Our target is CesT, a protein of the Tir chaperone family, here from Alphaproteobacteria. The site is a set of beta strands with exposed methionine and aromatic side chains, bordered by charged residues and loops.

The target sequence, which may be one domain of the protein: MTNDNTRFADYVTRCCEVLGLPVGPVTGDSYMFQVADRWIELKANAGGDLVSFAAMVYMAPADVPVRPDLVCGFNVRYLFDGGFSLLHDRETDRLYLCRPHQLEALDPRAIRDELIDFAERAANVGTWYIRSSEENSENTGGGSSSFSTGNLVGS

The starting design, a minibinder of 86 residues: RERISDLYFLAAQVIMELAEAADKELAEEFQQLAQAVYRESMKNPLTEEAKRLLKKVAKALKKVEKKRGFKKIVRKARKLIKRIVR

Computed backbone of the complex, before any changes:
């Protein structure tokens, strides 16, 4: 009797409650609201057991190509460290931070902190992308880092 | 030079400023309107919903244009609407 949309709708309602937001009708597999001045989309999979958080981190100007090397570098670094991925929507030239969660693994008491953490990470990724794209466009001459061995920091 | 979807994104941000300044029921209306405008801004090309949303924004601005504390935000929103309609 319970369809896939019921768990998602219940999760969305709980998110709105802990954030102090009004909740509209939850139809379909997507819902969005603002957390820490940033739009977050919640998106369910067809099975109803996953919810992904997604937020835009960068809007490329029309004549400035998105740097695929920066996107791929982010994904190599962070997919296995927290499950974050950076997605390029080529129709709007926007970058989105995405992180899937299993609904049964989400702690209801941590919902607010998880959403705030995601919003803050999205802001930091946006800042990182802008700085990285500007530094590389000014060209460092050699194009590669000559980082000395004593300055490497592990995660 | 600006994509019209980017102008809709900026409009959604300004509508949230209205929501933050508004009383409870009006704030809920602005929050829902901002959500719809933001969702439309994620599309290229925009759908037929874009024109309906623009009319809704114009109507919502009229509700608050004479209220204290809204003049600056309303002017900002109207500038965006003019840029959207050309």
């Amino acid at each position: 009797m319970t369809n896939d949309n019921t768990r998602f709708a219940d999760y969305v309602t709980r998110c709105c409650e802990v954030l102090g937001l009004p909740v509209g009708p939850v139809t379909g597999d997507s819902y969005m609201f603002q957390v820490a001045d940033r739009w977050i989309e919640l998106k369910a999979n067809a099975g109803g057991d996953l919810v992904s958080f997604a937020a835009m981190v960068y809007m490329a100007p029309a004549d400035v190509p998105v740097r695929p090397d920066l996107v791929c570098g982010f994904n190599v670094r962070y997919l296995f460290d927290g499950g974050f991925s950076l997605l390029h929507d080529r129709e709007t030239d926007r970058l989105y931070l995405c992180r899937p969660h299993q609904l049964e693994a989400l702690d209801p008491r941590a919902i607010r902190d998880e959403l705030i953490d995601f919003a803050e990470r999205a802001a930091n990724v946006g800042t990182w992308y802008i700085r990285s794209s500007e530094e590389n466009s000014e060209n460092t001459g050699g194009g590669s880092s000559s980082f000395s061995t004593g300055n490497l920091v592990g995660s | 030079r600006e994509r019209i979807s980017d102008l809709y994104f900026l409009a959604a941000q300004v509508i949230m400023e209205l929501a933050e300044a508004a009383d409870k029921e009006l704030a809920e209306e602005f929050q829902q309107l901002a959500q719809a405008v933001y969702r439309e801004s994620m599309k290229n090309p925009l759908t037929e919903e874009a024109k309906r949303l623009l009319k809704k924004v114009a109507k919502a601005l009229k509700k608050v244009e004479k209220k204290r504390g809204f003049k600056k935000i309303v002017r900002k929103a109207r500038k965006l609407i003019k840029r959207i309609v050309r």

Binder helix 1 lies against target M56, M59, Q34 and W39, while helix 2 runs from target P22 past W39 and M32 to R94. Every structure and binding change here is computed, not measured in the lab.

We begin with R1I+Q35Y+S41F, and the binder with these mutations is predicted to fall far short of the start. Binder R1 only grazes target A62, but Q35 hydrogen bonds to the backbone of target M32, and S41 to target R94. Aromatic rings may be too bulky for those polar spots, though the variant has no reliable placement to confirm it. The start remains our running best.

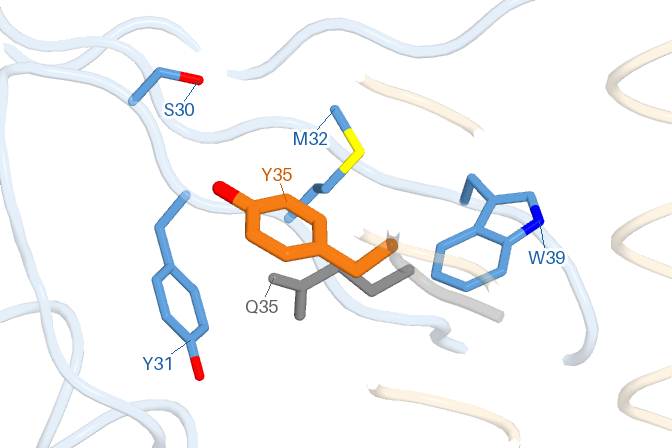
Q35Y overlaid on the earlier pose near target M32 and W39, with the old side chain gray, the new one orange and target residues blue. These views use one predicted model apiece and draw its polar contacts as dashes; the discussion ignores those that don't recur across predictions.

It seems that F9L+N44K is unfavorable to predicted binding. Binder L9 still rests on target M56 and M59, but with less surface to offer than a ring. N44, in a binder loop, hydrogen bonds to the backbone of target E91, which the lysine hardly reaches. Binder Q13 also loses its hydrogen bond to target W39. Either mutation could be responsible.

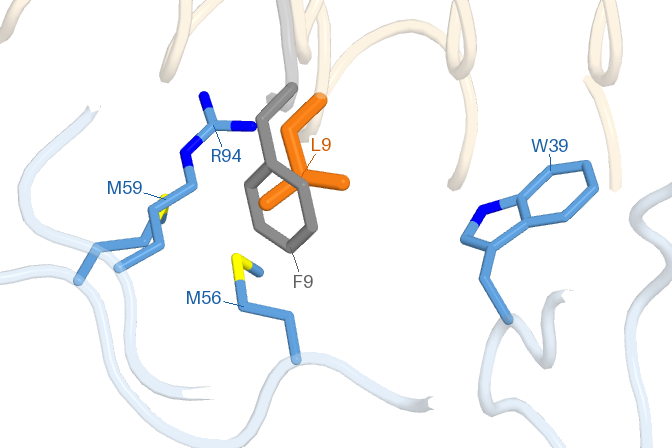
F9L beside target W39, M56, M59 and R94.

Now look at Q31L+A34M+S41A. The predicted call: it greatly reduces binding. Along helix 2, Q31 lies against target P22 and A34 against target W39. Methionine may crowd that tryptophan, and alanine at 41 has no hydroxyl to offer target R94. With no dependable complex to inspect, both are inferences.

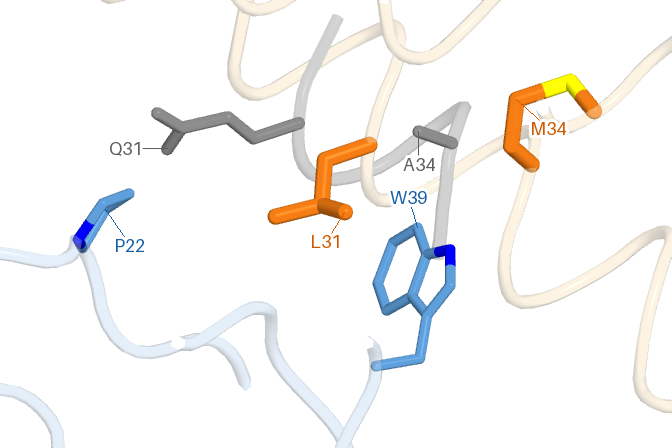
Q31L and A34M overlaid on the earlier pose, with target P22 and W39.

If D6Y+E20H were made, we would expect binding to be severely compromised. The variant finds no convincing position on the target. Histidine removes the negative charge that binder E20 holds near target D37, which sounds helpful. But tyrosine cannot replace the salt bridge from binder D6 to target R94, making it the likelier of these helix 1 mutations to do harm.

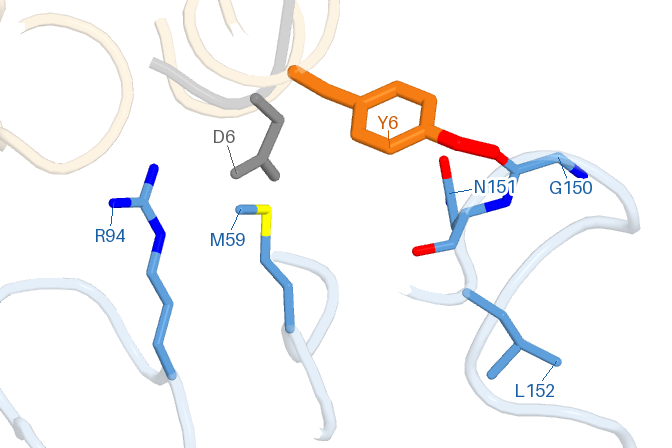
D6Y near target M59 and R94.

The binder with A34G+M42F is predicted to underperform the running best. Glycine gives up the contact with target W39 and may loosen helix 2. Binder M42 touches target M32 and Y96, whereas F42 here keeps only Y96. The interface also shifts: binder Q31 gains a hydrogen bond to target Y31, but binder Q13 loses its bonds to target Q34 and W39.

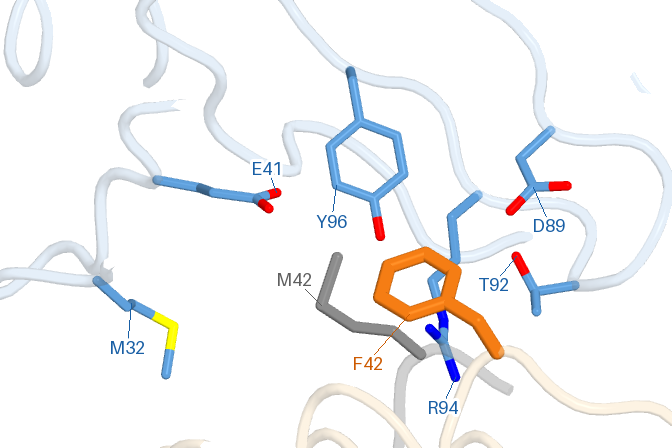
M42F among target M32, R94 and Y96.

R39K+N44D, placed in the running best, seems highly unfavorable to modelled binding. Both look conservative, yet binder R39 hydrogen bonds to target S30 and leans on M32, and lysine has a shorter reach. Aspartate at 44 would put a negative charge beside target E91. These are plausible costs, but the variant's placement is too uncertain to check them.

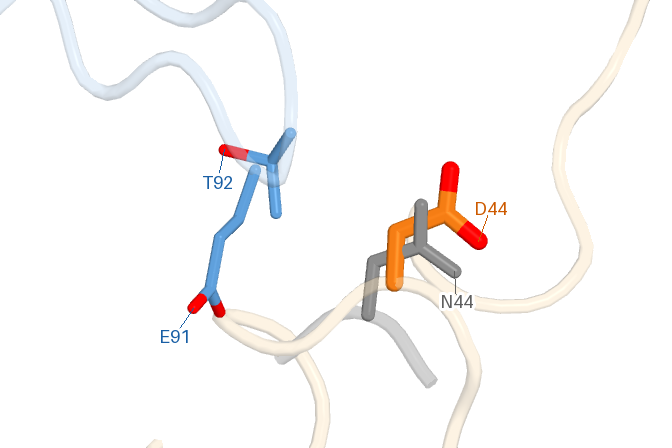
N44D beside target E91 and T92.

Take E20K+E28K+P45K. The prediction is that it enhances binding. On helix 1, binder E20 faces a like charge in target D37, and K20 turns that into a salt bridge. Binder K28 only brushes target P22, where E28 was packed, and loop position 45 has no lasting contact either way. The charge reversal at 20 is the most natural explanation, though it is not isolated, and the gain comes despite binder D6 losing its bridge to target R94 in this structure. All three mutations join the running best.

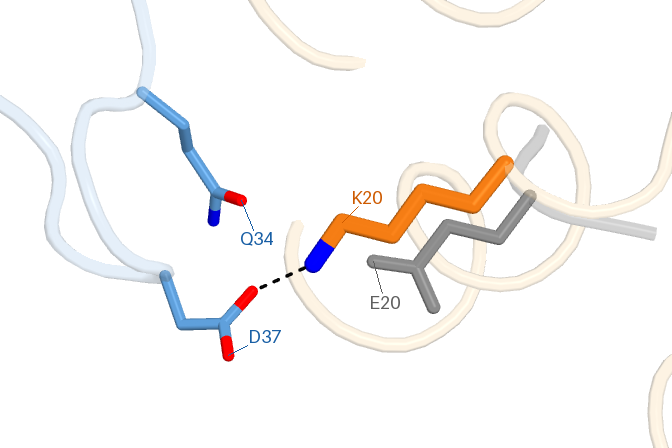
E20K with target Q34 and D37.

If Q32L+M42F were added, binding would be expected to improve. Binder Q32 has no stable partner, while L32 gives helix 2 a hydrophobic contact with target P22. Binder M42 by now touches only target M32, and F42 spans M32 and Y96. Binder Q35 also picks up target F33. Recall that M42F fared worse alongside A34G, so the glycine may have been the trouble, although the background differs too. We carry both mutations forward.

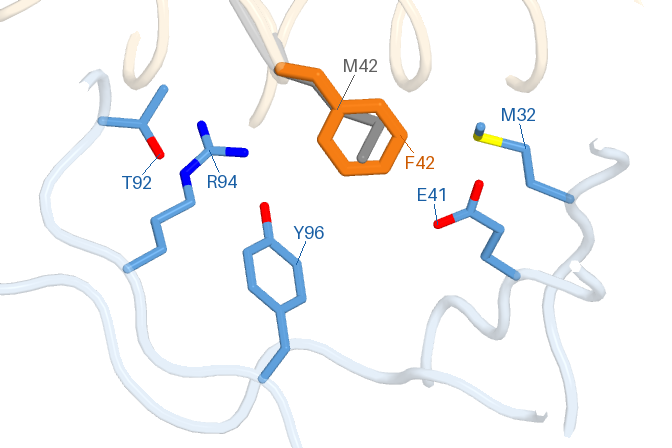
M42F with target M32, E41, T92, R94 and Y96.

The binder with A34Y+Q35Y+S41Q is computed to trail the new running best by a wide margin. Binder A34 sits against target W39, and Q35 now hydrogen bonds to target Y31 as well as the M32 backbone. Adjacent tyrosines probably overfill this space, and glutamine may be too long to mimic serine's bond to target R94. No trustworthy pose emerges.

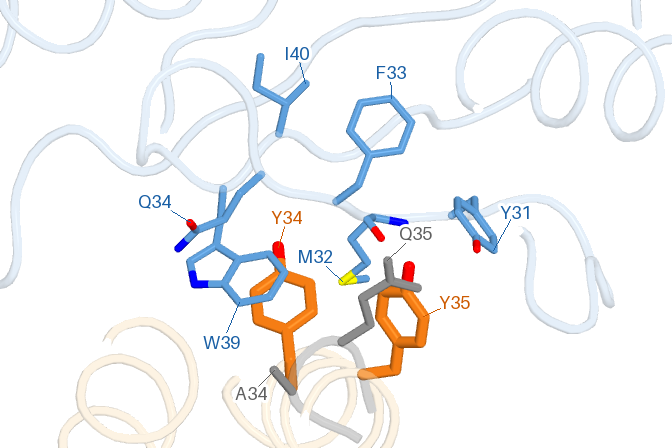
Q35Y and A34Y overlaid on the earlier pose, near target Y31, M32, F33 and W39.

It appears that R1N+S5G+Q35H is strongly unfavorable to predicted binding. Binder position 1 stays marginal. G5 keeps the backbone hydrogen bond to target R94 but loses serine's contact with target T92. H35 still lies against target M32, F33 and W39, yet makes none of glutamine's hydrogen bonds, which suggests that filling this space is not enough.

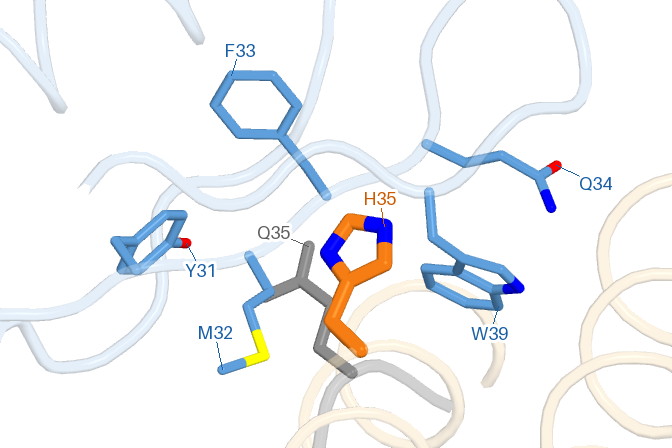
Q35H among target Y31, M32, F33 and W39.

Consider R3I+F42S. The predicted call is much weaker binding. R3, in the binder's opening loop, makes a salt bridge with target D93 and a hydrogen bond to the backbone of A60, and isoleucine keeps neither. Serine at 42 gives up the ring's packing against target M32 and Y96. A polar anchor and a hydrophobic one go together, so we cannot divide the blame.

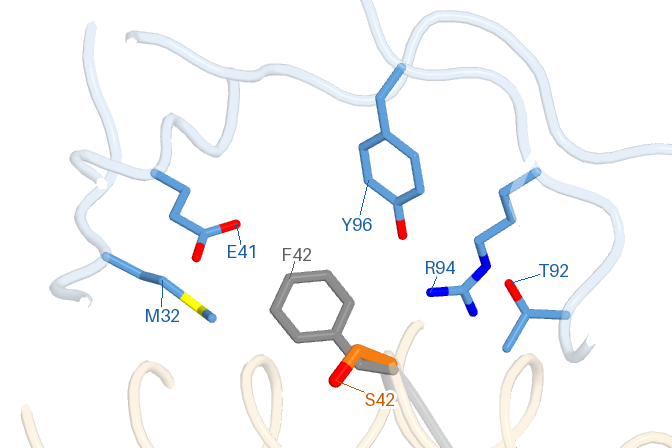
F42S near target M32, T92, R94 and Y96.

If L32K+R39K were made, binding is predicted to suffer badly. Binder K32 leaves target P22 and merely skims V23 and G24. K39 still touches target M32 but lacks arginine's hydrogen bond to the S30 backbone. Between them, binder Q35 loses its packing against target M32 and F33, as though this stretch of helix 2 sits less snugly.

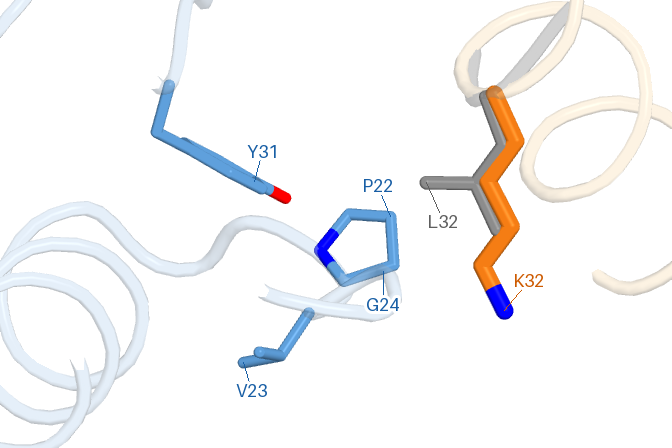
L32K beside target P22, V23, G24 and Y31.

The binder with D6E+Y38P greatly underperforms the running best in the prediction, and cannot be placed with confidence. Binder Y38 covers target M32 and W39; proline removes that ring and probably distorts helix 2. Binder D6 again bridges to target R94 in the running best, and the longer glutamate might disturb that geometry.

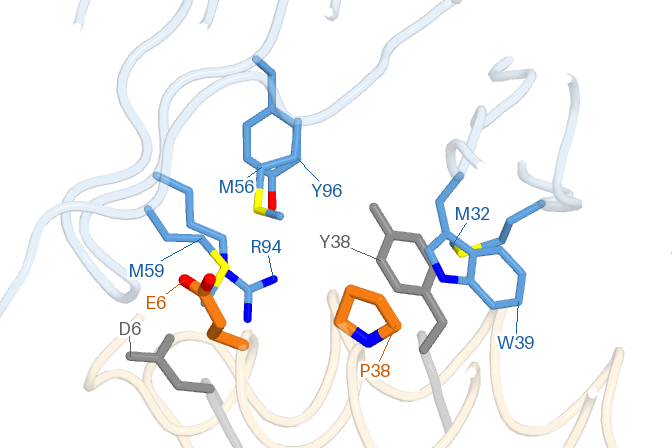
Y38P and D6E overlaid on the earlier pose, with target M32, W39, M59 and R94.

It seems that R3T+Y38F+F42I is very unfavorable to computed binding. Threonine cannot form the binder's salt bridge to target D93, F38 lacks tyrosine's hydroxyl, and I42 puts a branched side chain where a flat ring meets target M32 and Y96. The resulting pose is too doubtful to tell us which matters most.

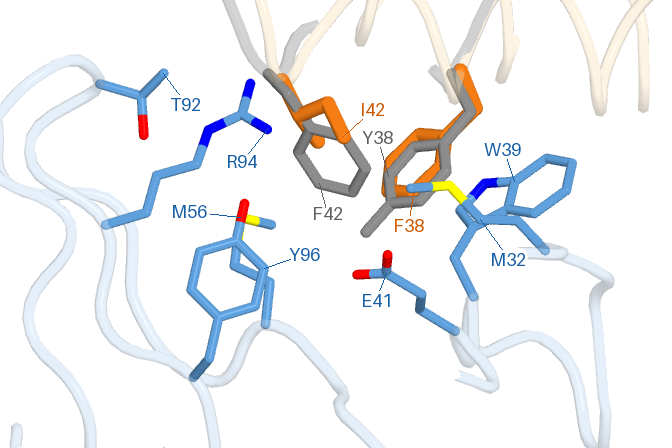
F42I and Y38F among target M32, W39, R94 and Y96.

Turn to R1I+Q35V. The predicted call: it reduces binding. Either residue at binder position 1 scarcely meets target A62. V35 keeps contact with target M32 and W39, but loses F33 and the hydrogen bonds to Y31 and the M32 backbone. That points, again by inference, to the value of glutamine's amide.

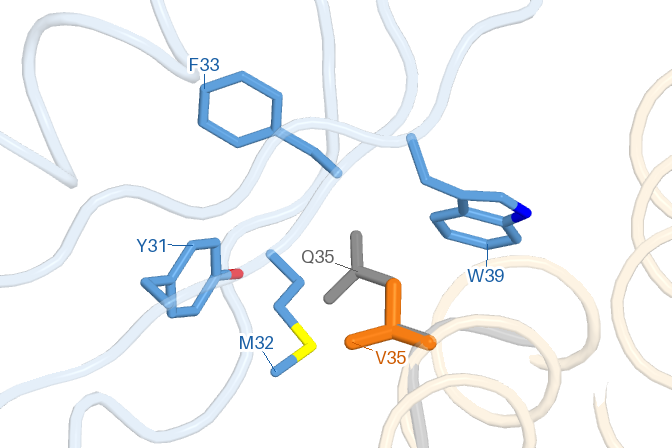
Q35V with target Y31, M32, F33 and W39.

The best design overall, then, carries E20K+E28K+Q32L+M42F+P45K. It is predicted to bind far better than the start, with a confidently modelled interface.

Its sequence: RERISDLYFLAAQVIMELAKAADKELAKEFQLLAQAVYRESFKNKLTEEAKRLLKKVAKALKKVEKKRGFKKIVRKARKLIKRIVR

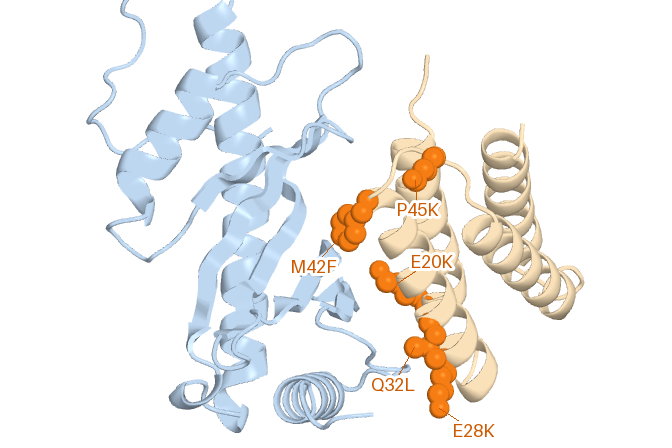
The whole final complex, with the target pale blue, the binder pale orange and side chains that differ from the start as orange spheres.

So what does this target want? Every variant combines mutations, so individual roles remain inferences. The predictions favor covering its hydrophobic surface: binder F9 against target W39, M56 and M59, Y38 over target M32 and W39, F42 against target M32 and Y96, L32 on target P22, and a small alanine at 34 beside target W39.

Around that core they favor complementary charges, pairing binder R3 with target D93, D6 with target R94, and K20 with target D37. They also favor well-fitted hydrogen bonds from binder Q13, Q35, R39, S41 and N44, several of them to the target's backbone.

They argue against bulk at binder positions 34, 35 and 41, glycine or proline within helix 2, and acids facing target D37 or E91. Even mild swaps deserve caution where they cost a hydrogen bond, since every variant that replaces binder Q35, R39 or S41 is predicted to bind less well.